# Reading the interface between a nanobody and GvpG

The starting design was a 122-residue nanobody (VHH) that sat with all three of its CDR loops against a largely helical surface of its target, the gas vesicle protein GvpG from Flavobacterium.

Target sequence: MVKTQLQEVFGKLSPYVKNRVMPVIDILLERAEDLDSMNRKDNVDYYEDELESIMKEVRKIKYIEDQWQIMNAKLKNN

Starting nanobody: ELQLVESGGGLVQAGGSLTVSCAASGFPISLIFMGWSRQAPGKERELVAGIDPKGKTSYADTVKGRFTISRDNAKNTLYLQMNSLKPEDTAMYYCARGRPTGPPGNYRILYWGQGTQVTVSG

Structure prediction before any mutation:
């Protein structure tokens, strides 16, 4: 299930980032649920395009988390 | 809380143009299906234009070539540019959020605003 995999990814976010992007997370989980409920065999092109669109947004969230972790590491070294 | 506020409706002569706007708050409209529905007196609501998160647009046959849906993600605002207006375009126009249901291109409307009246005199 795409939704379950995303829930696991979002569960690993730092509290700061998670709070900042929560509305986006909620929307992406909703879109993943819709994707999980469709017949993939009958809608292959739509399914793959929608999944890639969702994953593009997930990668943006991961980038924000990575920048947050880099910032935290720099503050601790100073 | 999702809020959708339509504006820009009015009276226009047949053949004229009008742009209606929908200001959204509470969620980024770039990430969901947004559309324009209309309802004339005594008729069922009709989804006339939609735009999905990928920016793909769709139109009802009755408005193709005359109406253009667009959005400004920085302002979180949805637009409908209506050209070559006809008296049969007279309706209350609603900004709407949809969610896919079943096959692609099918949407359930989850929310809409109070609407903006467009009246085309002939």
């Amino acid at each position: 299930m795409v939704k379950t995999q995303l829930q696991e990814v979002f569960g690993k976010l730092s509290p700061y980032v998670k709070n900042r992007v929560m509305p986006v997370i909620d929307i992406l989980l909703e879109r993943a649920e819709d994707l999980d409920s469709m017949n993939r065999k009958d809608n292959v092109d739509y399914y793959e395009d929608e999944l890639e669109s969702i994953m593009k947004e997930v990668r943006k969230i991961k980038y924000i988390e990575d920048q947050w972790q880099i910032m935290n590491a720099k503050l601790k070294n100073n | 809380e999702l809020q959708l506020v339509e504006s820009g409706g009015g009276l226009v002569q047949a053949g004229g143009s009008l742009t209606v706007s929908c200001a959204a708050s509470g969620f980024p409209i770039s990430l969901i299906f947004m559309g324009w529905s209309r309802q004339a007196p005594g008729k069922e609501r009709e989804l006339v234009a939609g735009i999905d998160p990928k920016g793909k647009t769709s139109y009802a046959d009755t408005v193709k070539g005359r109406f253009t849906i667009s959005r400004d993600n920085a302002k979180n605002t949805l637009y409908l540019q209506m050209n070559s207006l006809k008296p049969e375009d007279t309706a209350m126009y609603y900004c709407a959020r949809g969610r896919p249901t079943g096959p692609p291109g099918n949407y359930r409307i989850l929310y809409w605003g109070q609407g903006t009246q467009v009246t085309v005199s002939g």

Every structure and binding effect described here was predicted by computation, and none was measured. Residues are numbered sequentially along each chain, with no antibody scheme.

CDR1 made the hydrophobic contacts: Pro28, Leu31 and Ile32 gathered around target Ile27, while Leu31 also reached target Val24 and Glu57 and made a backbone hydrogen bond to target Arg31. In CDR2, Pro53 lay against that arginine, and Lys54 formed a salt bridge with target Glu50. CDR3 presented Arg97 and Arg99 to an acidic patch made of target Glu30, Glu33 and Asp34, and rested Pro104 on target Asn43 and Tyr46.

Each mutant was made from, and compared with, the best design so far, the incumbent.

## Lys54→His

What this change did to predicted binding was improve it. The CDR2 lysine had paired with target Glu50 and leaned on Ser53; histidine hydrogen-bonded to Glu50 and lay against both it and target Asp49. A compact polar ring may suit this acidic spot better than a long, flexible cation. His54 was carried forward.

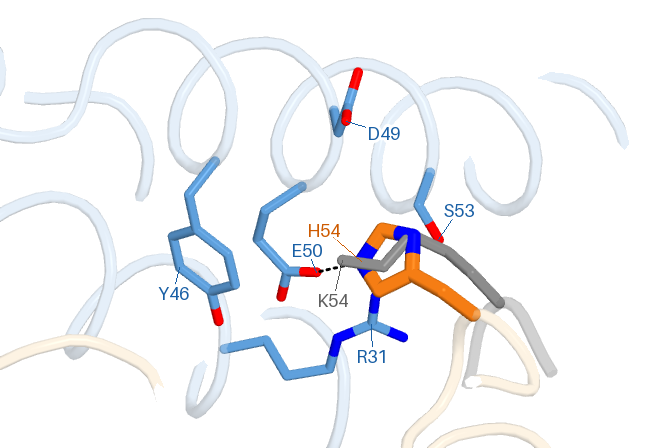
Lys54→His, with the old side chain gray, the new one orange, and target Arg31, Tyr46, Asp49, Glu50 and Ser53 blue. Throughout, dashed lines are the polar contacts of just the one model drawn; only those that persist from model to model count as bonds in the text.

## Leu110→Asn

Following this change, the target was predicted to be bound about as well as by the incumbent. Leu110 in CDR3 had no steady partner, and asparagine only grazed target Glu30. Binder Pro104 came away from target Asn43 and Tyr46, at no evident net cost. The leucine stayed.

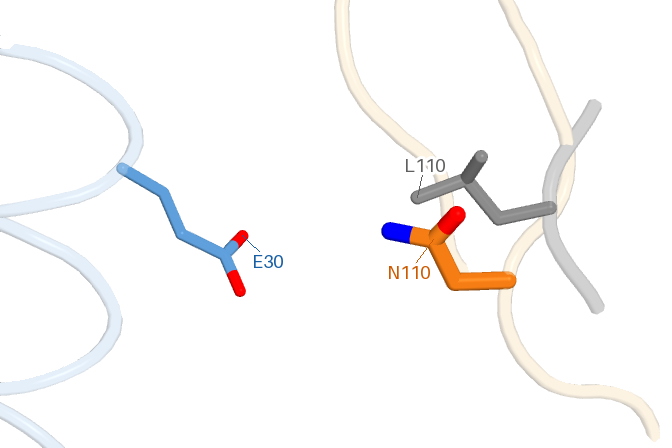
Leu110→Asn beside target Glu30.

## Phe27→Trp + Pro28→Ile

This mutant was expected to bind far less strongly and was dropped. In the incumbent, CDR1 rested Phe27 on target Ile27 and Pro28 on target Val24. With both replaced, the nanobody could not be placed reliably. Added bulk or loss of the proline's backbone constraint might be responsible, but the pair did not separate them.

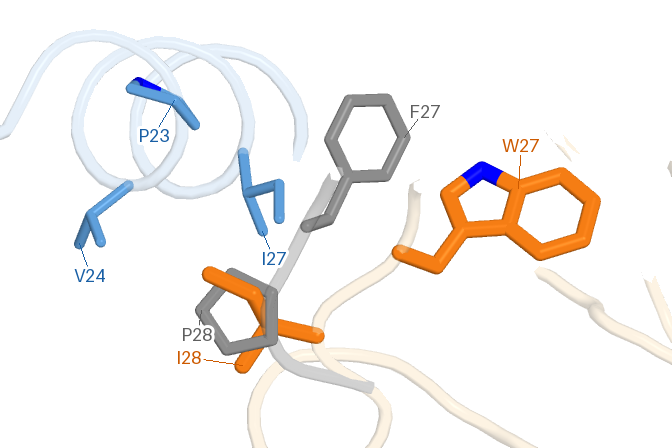
Phe27→Trp + Pro28→Ile with target Pro23, Val24 and Ile27.

## Pro53→Tyr

Introduced into CDR2, tyrosine was a large setback for predicted binding. Pro53 had sat against target Arg31, and the mutant had no dependable binding mode. An aromatic ring can stack on arginine in principle, but here it may have lacked room, or the loop may have needed its proline.

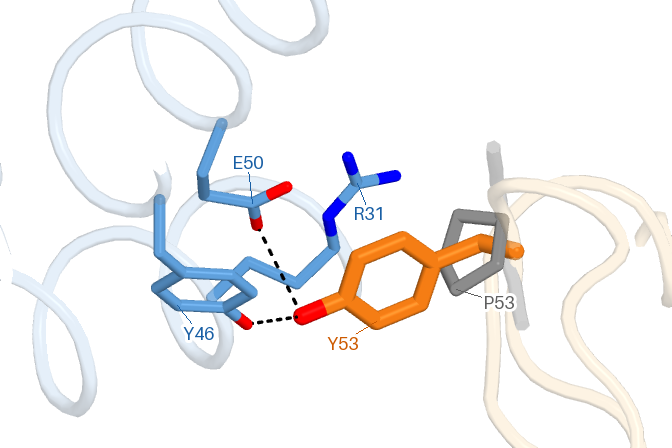
Pro53→Tyr with target Arg31, Tyr46 and Glu50.

## Pro28→Trp

In computed binding, this mutant was severely impaired. The proline's contact with target Val24 gave way to an uncertain complex. Since binder Phe27 was untouched, replacing Pro28 alone was enough to do the damage, perhaps because its small ring both fitted the surface and shaped CDR1.

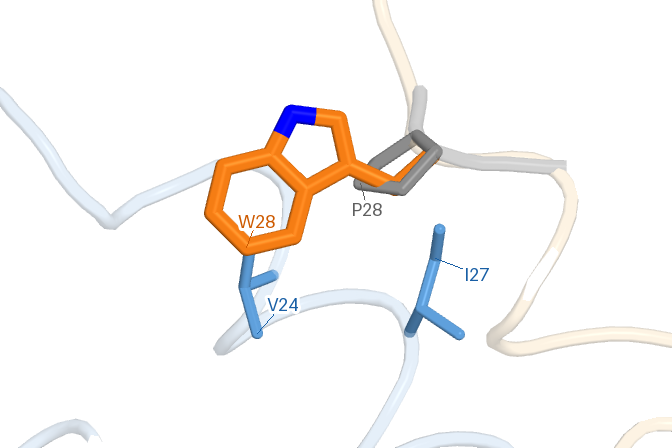
Pro28→Trp near target Val24 and Ile27.

## Arg97→His

The effect on predicted binding was a steep reduction. Arg97 in CDR3 had formed a salt bridge with target Glu30, and with histidine no convincing arrangement emerged. Being shorter and mostly neutral, histidine presumably supplied neither the reach nor the charge for that carboxylate.

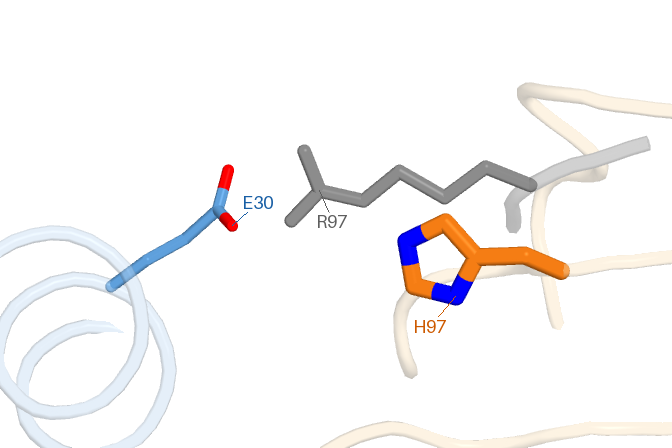
Arg97→His with target Glu30.

## Pro53→His

After this change, the target was expected to be held less well. Where proline had simply rested on target Arg31, histidine contacted and hydrogen-bonded to both Arg31 and Glu50. Next door, however, binder His54 lost its contact with target Asp49. The new bonds may have come at the price of a less favorable CDR2 conformation.

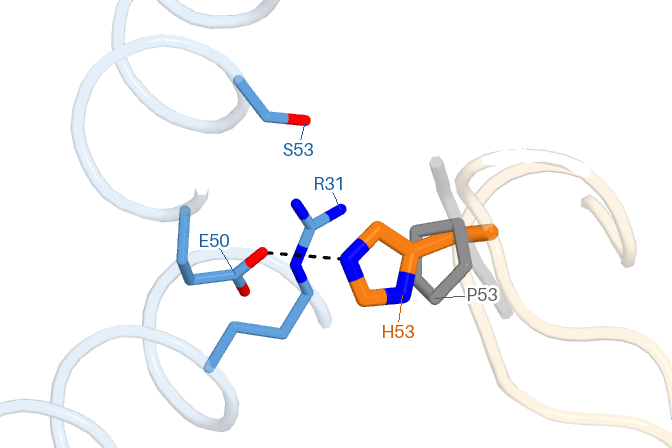
Pro53→His among target Arg31, Glu50 and Ser53.

## Pro53→Leu

The leucine mutant was predicted to bind much more weakly. The complex was too uncertain to say what replaced the proline's contact with target Arg31. Aromatic, polar and aliphatic replacements had now all lost ground, suggesting that proline's compactness or restricted backbone was what mattered. Pro53 remained.

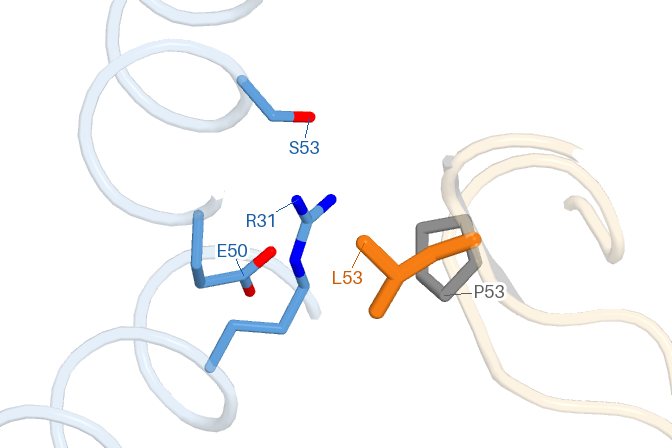
Pro53→Leu with target Arg31, Glu50 and Ser53.

## His54→Val

Placed in this binder, valine was a major blow to modelled binding. His54 had touched target Asp49 and hydrogen-bonded to Glu50, whereas the mutant found no well-defined seat. A branched hydrocarbon has no hydrogen bond to offer a carboxylate, which plausibly contributed.

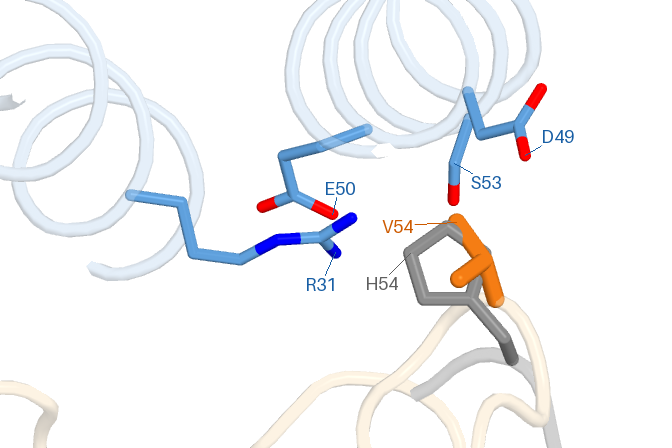
His54→Val with target Arg31, Asp49, Glu50 and Ser53.

## Phe27→Leu

As for predicted binding, this mutant was essentially unchanged. Leucine kept the phenylalanine's contact with target Ile27 and also reached target Pro23. This part of CDR1 apparently could do its hydrophobic job without an aromatic ring, but with no clear gain the incumbent stood.

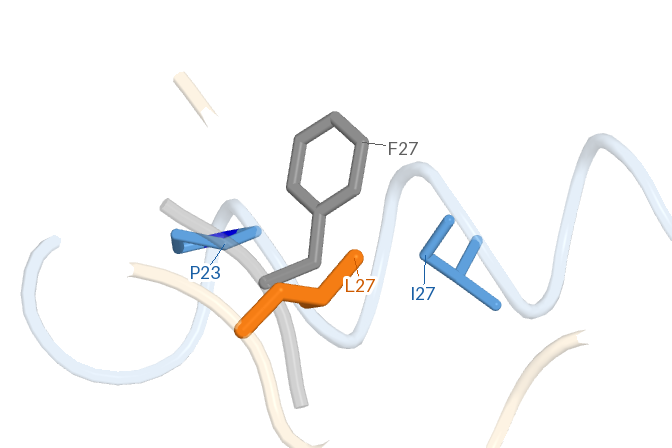
Phe27→Leu beside target Pro23 and Ile27.

## Phe27→Val + Pro104→Asn

Together these changes did next to nothing to computed binding, and neither was kept. Valine still met target Ile27. Asn104 lost the proline's hold on target Asn43 and Tyr46, but binder Pro103 took up contact with Asn43, which may have compensated in part.

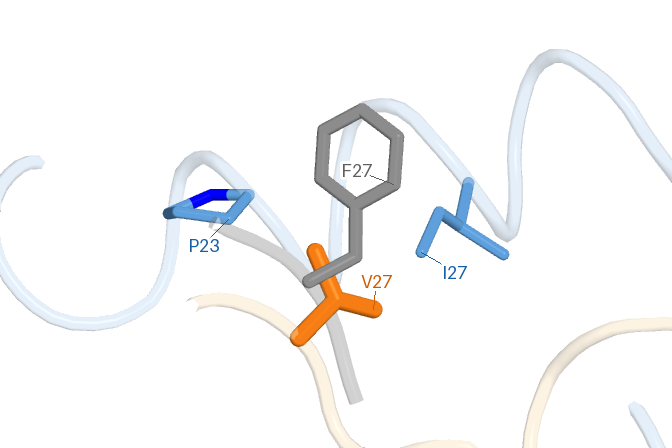
Phe27→Val with target Pro23 and Ile27.

## His54→Ala

With alanine here, the target was predicted to be bound far worse. No trustworthy complex formed, and a methyl group could hardly reproduce the histidine's contacts with target Asp49 and Glu50. Taken with valine, this argued that the position needed reach and polarity, and His54 stayed.

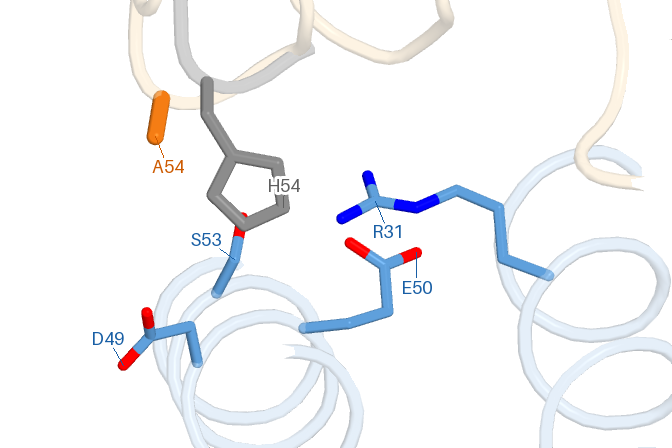
His54→Ala with target Arg31, Asp49, Glu50 and Ser53.

## Pro104→Leu

This mutant was expected to bind less strongly and was set aside. Leucine made no lasting contact where proline had met target Asn43 and Tyr46, and binder Pro103 again picked up Asn43. Much the same rearrangement had been harmless in the mutant containing Asn104, so the contacts alone did not explain the loss.

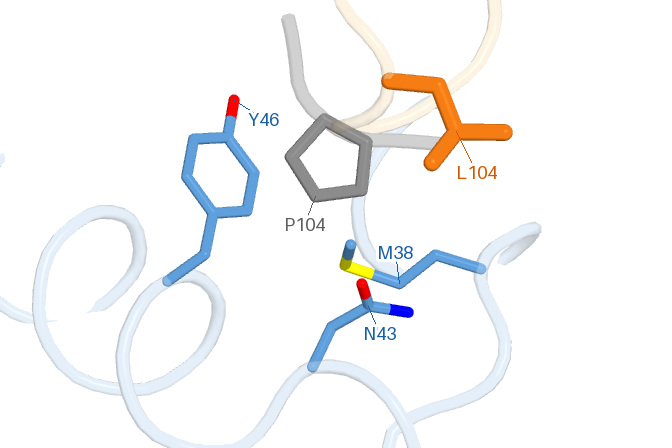
Pro104→Leu with target Met38, Asn43 and Tyr46.

## Pro28→Leu + Pro100→Tyr

Introduced together, these were a heavy setback for predicted binding and were discarded. Pro28 had rested on target Val24, while Pro100 in CDR3 had only brushed target Asp34 and Tyr46; the mutant's placement was unresolved. The result matched the other losses of Pro28, although the tyrosine's share could not be isolated.

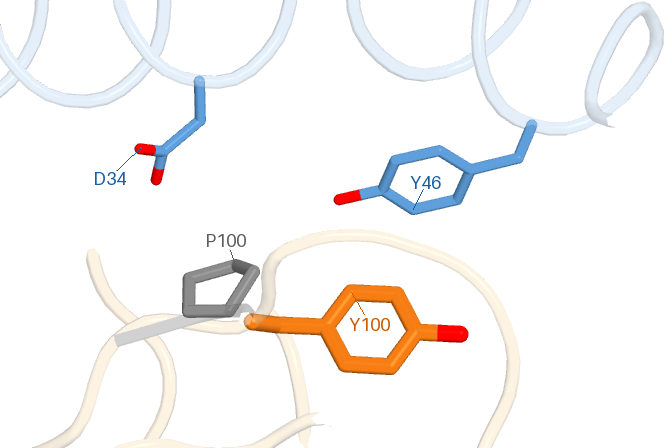
Pro100→Tyr near target Asp34 and Tyr46.

## Ile32→Thr

In predicted binding, this mutant was greatly improved, and it became the incumbent. Threonine in CDR1 lay against target Ile27 as isoleucine had, while binder Pro104 lost its contacts with target Asn43 and Tyr46. Nothing in those contacts accounted for so large a gain. Threonine keeps the β-branch in a smaller, more polar side chain, and may simply have been easier to accommodate.

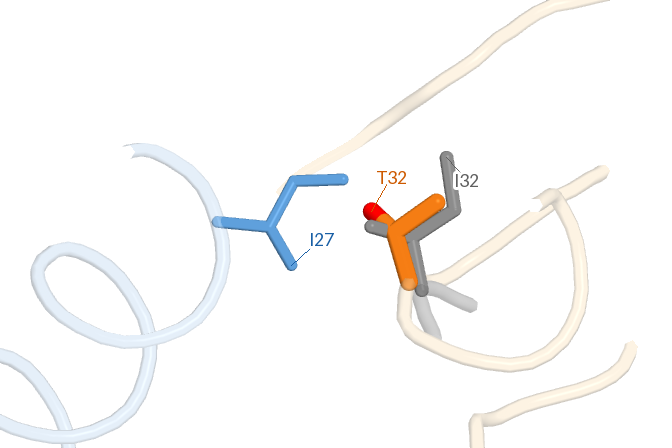
Ile32→Thr beside target Ile27.

## His54→Tyr

What tyrosine did to modelled binding was reduce it sharply, so histidine was retained. The new residue lay on target Glu50 and hydrogen-bonded to both its side chain and its backbone, but lacked the histidine's contact with target Asp49. Hydrogen bonding was evidently not sufficient, and the larger ring may have fitted less well.

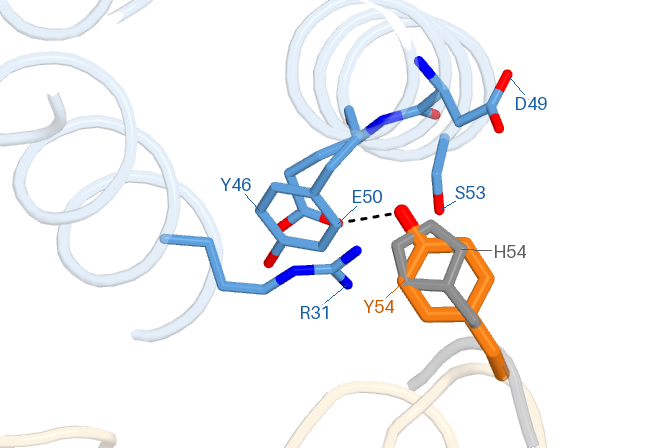
His54→Tyr with target Arg31, Tyr46, Asp49, Glu50 and Ser53.

## Pro100→Leu + Leu110→Asn

Following these CDR3 changes, the target was predicted to be bound better, and both were carried forward. Pro100 had merely skimmed target Asp34, whereas leucine settled against Asp34 and Tyr46. Asn110 gave up a faint contact with target Glu30. Elsewhere, binder Leu31 and Arg97 gained contact with target Ile27, and Pro104 returned to target Tyr46. Fuller packing by Leu100 is a tempting explanation, since Leu110→Asn had been neutral alone, but that was in an earlier background, so the gain belongs to the pair.

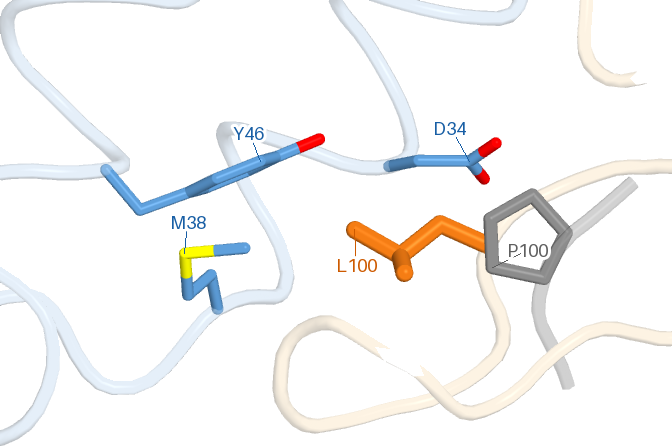
Pro100→Leu with target Asp34, Met38 and Tyr46.

## Phe27→Ile + Pro103→Gly

This mutant was computed to bind more weakly and was not kept. The binder's new isoleucine still touched the target's Ile27, and position 103 traded a glancing contact with target Asn43 for one with Met38. Binder Thr32 and Arg97 both lost contact with target Ile27. Either altered CDR1 packing or a more flexible CDR3 could have loosened the fit.

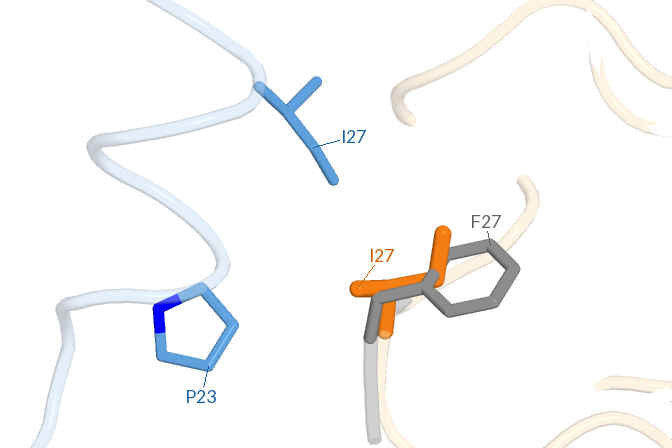
The binder's Phe27→Ile with the target's Pro23 and Ile27.

## Gly26→Phe + Arg99→Lys

Made in the incumbent, this pair was a large setback for predicted binding. Phenylalanine in CDR1, like the glycine, hardly reached target Pro23. Arg99 had lain along target Glu30 and Asp34 and formed salt bridges with Glu33 and Asp34; lysine kept only a packing contact with Asp34. The bridge from binder Arg97 to target Glu30 also went, as did the contact of Leu100 with target Tyr46. This suggested that lysine could not replace the broad guanidinium group, though a contribution from Phe26 could not be excluded.

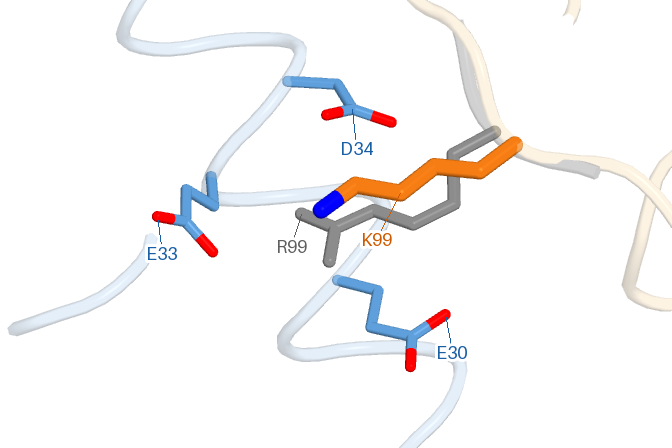
Arg99→Lys with target Glu30, Glu33 and Asp34.

## Lys54→His + Ile32→Thr + Pro100→Leu + Leu110→Asn

The best design overall carried these four changes. It was predicted to bind far better than the start, and its interface was modelled with confidence.

Final nanobody: ELQLVESGGGLVQAGGSLTVSCAASGFPISLTFMGWSRQAPGKERELVAGIDPHGKTSYADTVKGRFTISRDNAKNTLYLQMNSLKPEDTAMYYCARGRLTGPPGNYRINYWGQGTQVTVSG

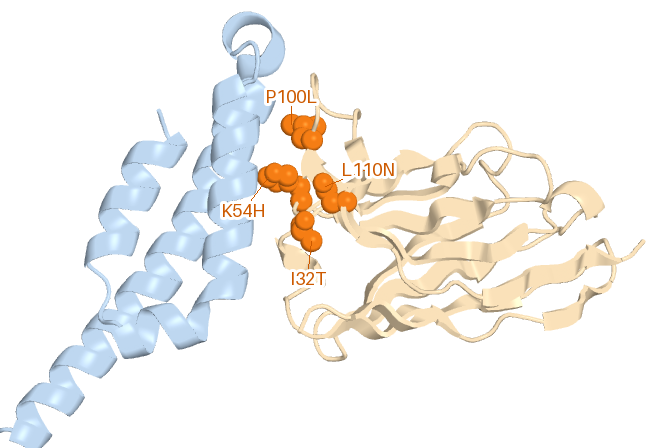
The whole final complex, with the target pale blue, the binder pale orange and the side chains that differ from the start as orange spheres.

At the hydrophobic patch around target Val24 and Ile27, the predictions favored a CDR1 with Pro28, Leu31 and the small, polar Thr32. Binder position 27 was more forgiving: leucine served about as well as phenylalanine, as did valine within a pair, although a pair containing isoleucine lost ground.

Along the charged surface, they favored Pro53 against target Arg31, His54 against target Asp49 and Glu50, and arginines at binder positions 97 and 99 facing target Glu30, Glu33 and Asp34. Nearby, Leu100, introduced with Asn110, covered target Asp34 and Tyr46. Pro104 finished against target Met38 and Tyr46, though its contacts came and went.

The changes to avoid, on these predictions, were larger residues in place of Pro28 or Pro53, small nonpolar residues or tyrosine at 54, leucine at 104, histidine at 97 and probably lysine at 99. Extra hydrogen bonds did not rescue the CDR2 mutants that made them, so this target appeared to want polar groups on side chains that also fitted its shape.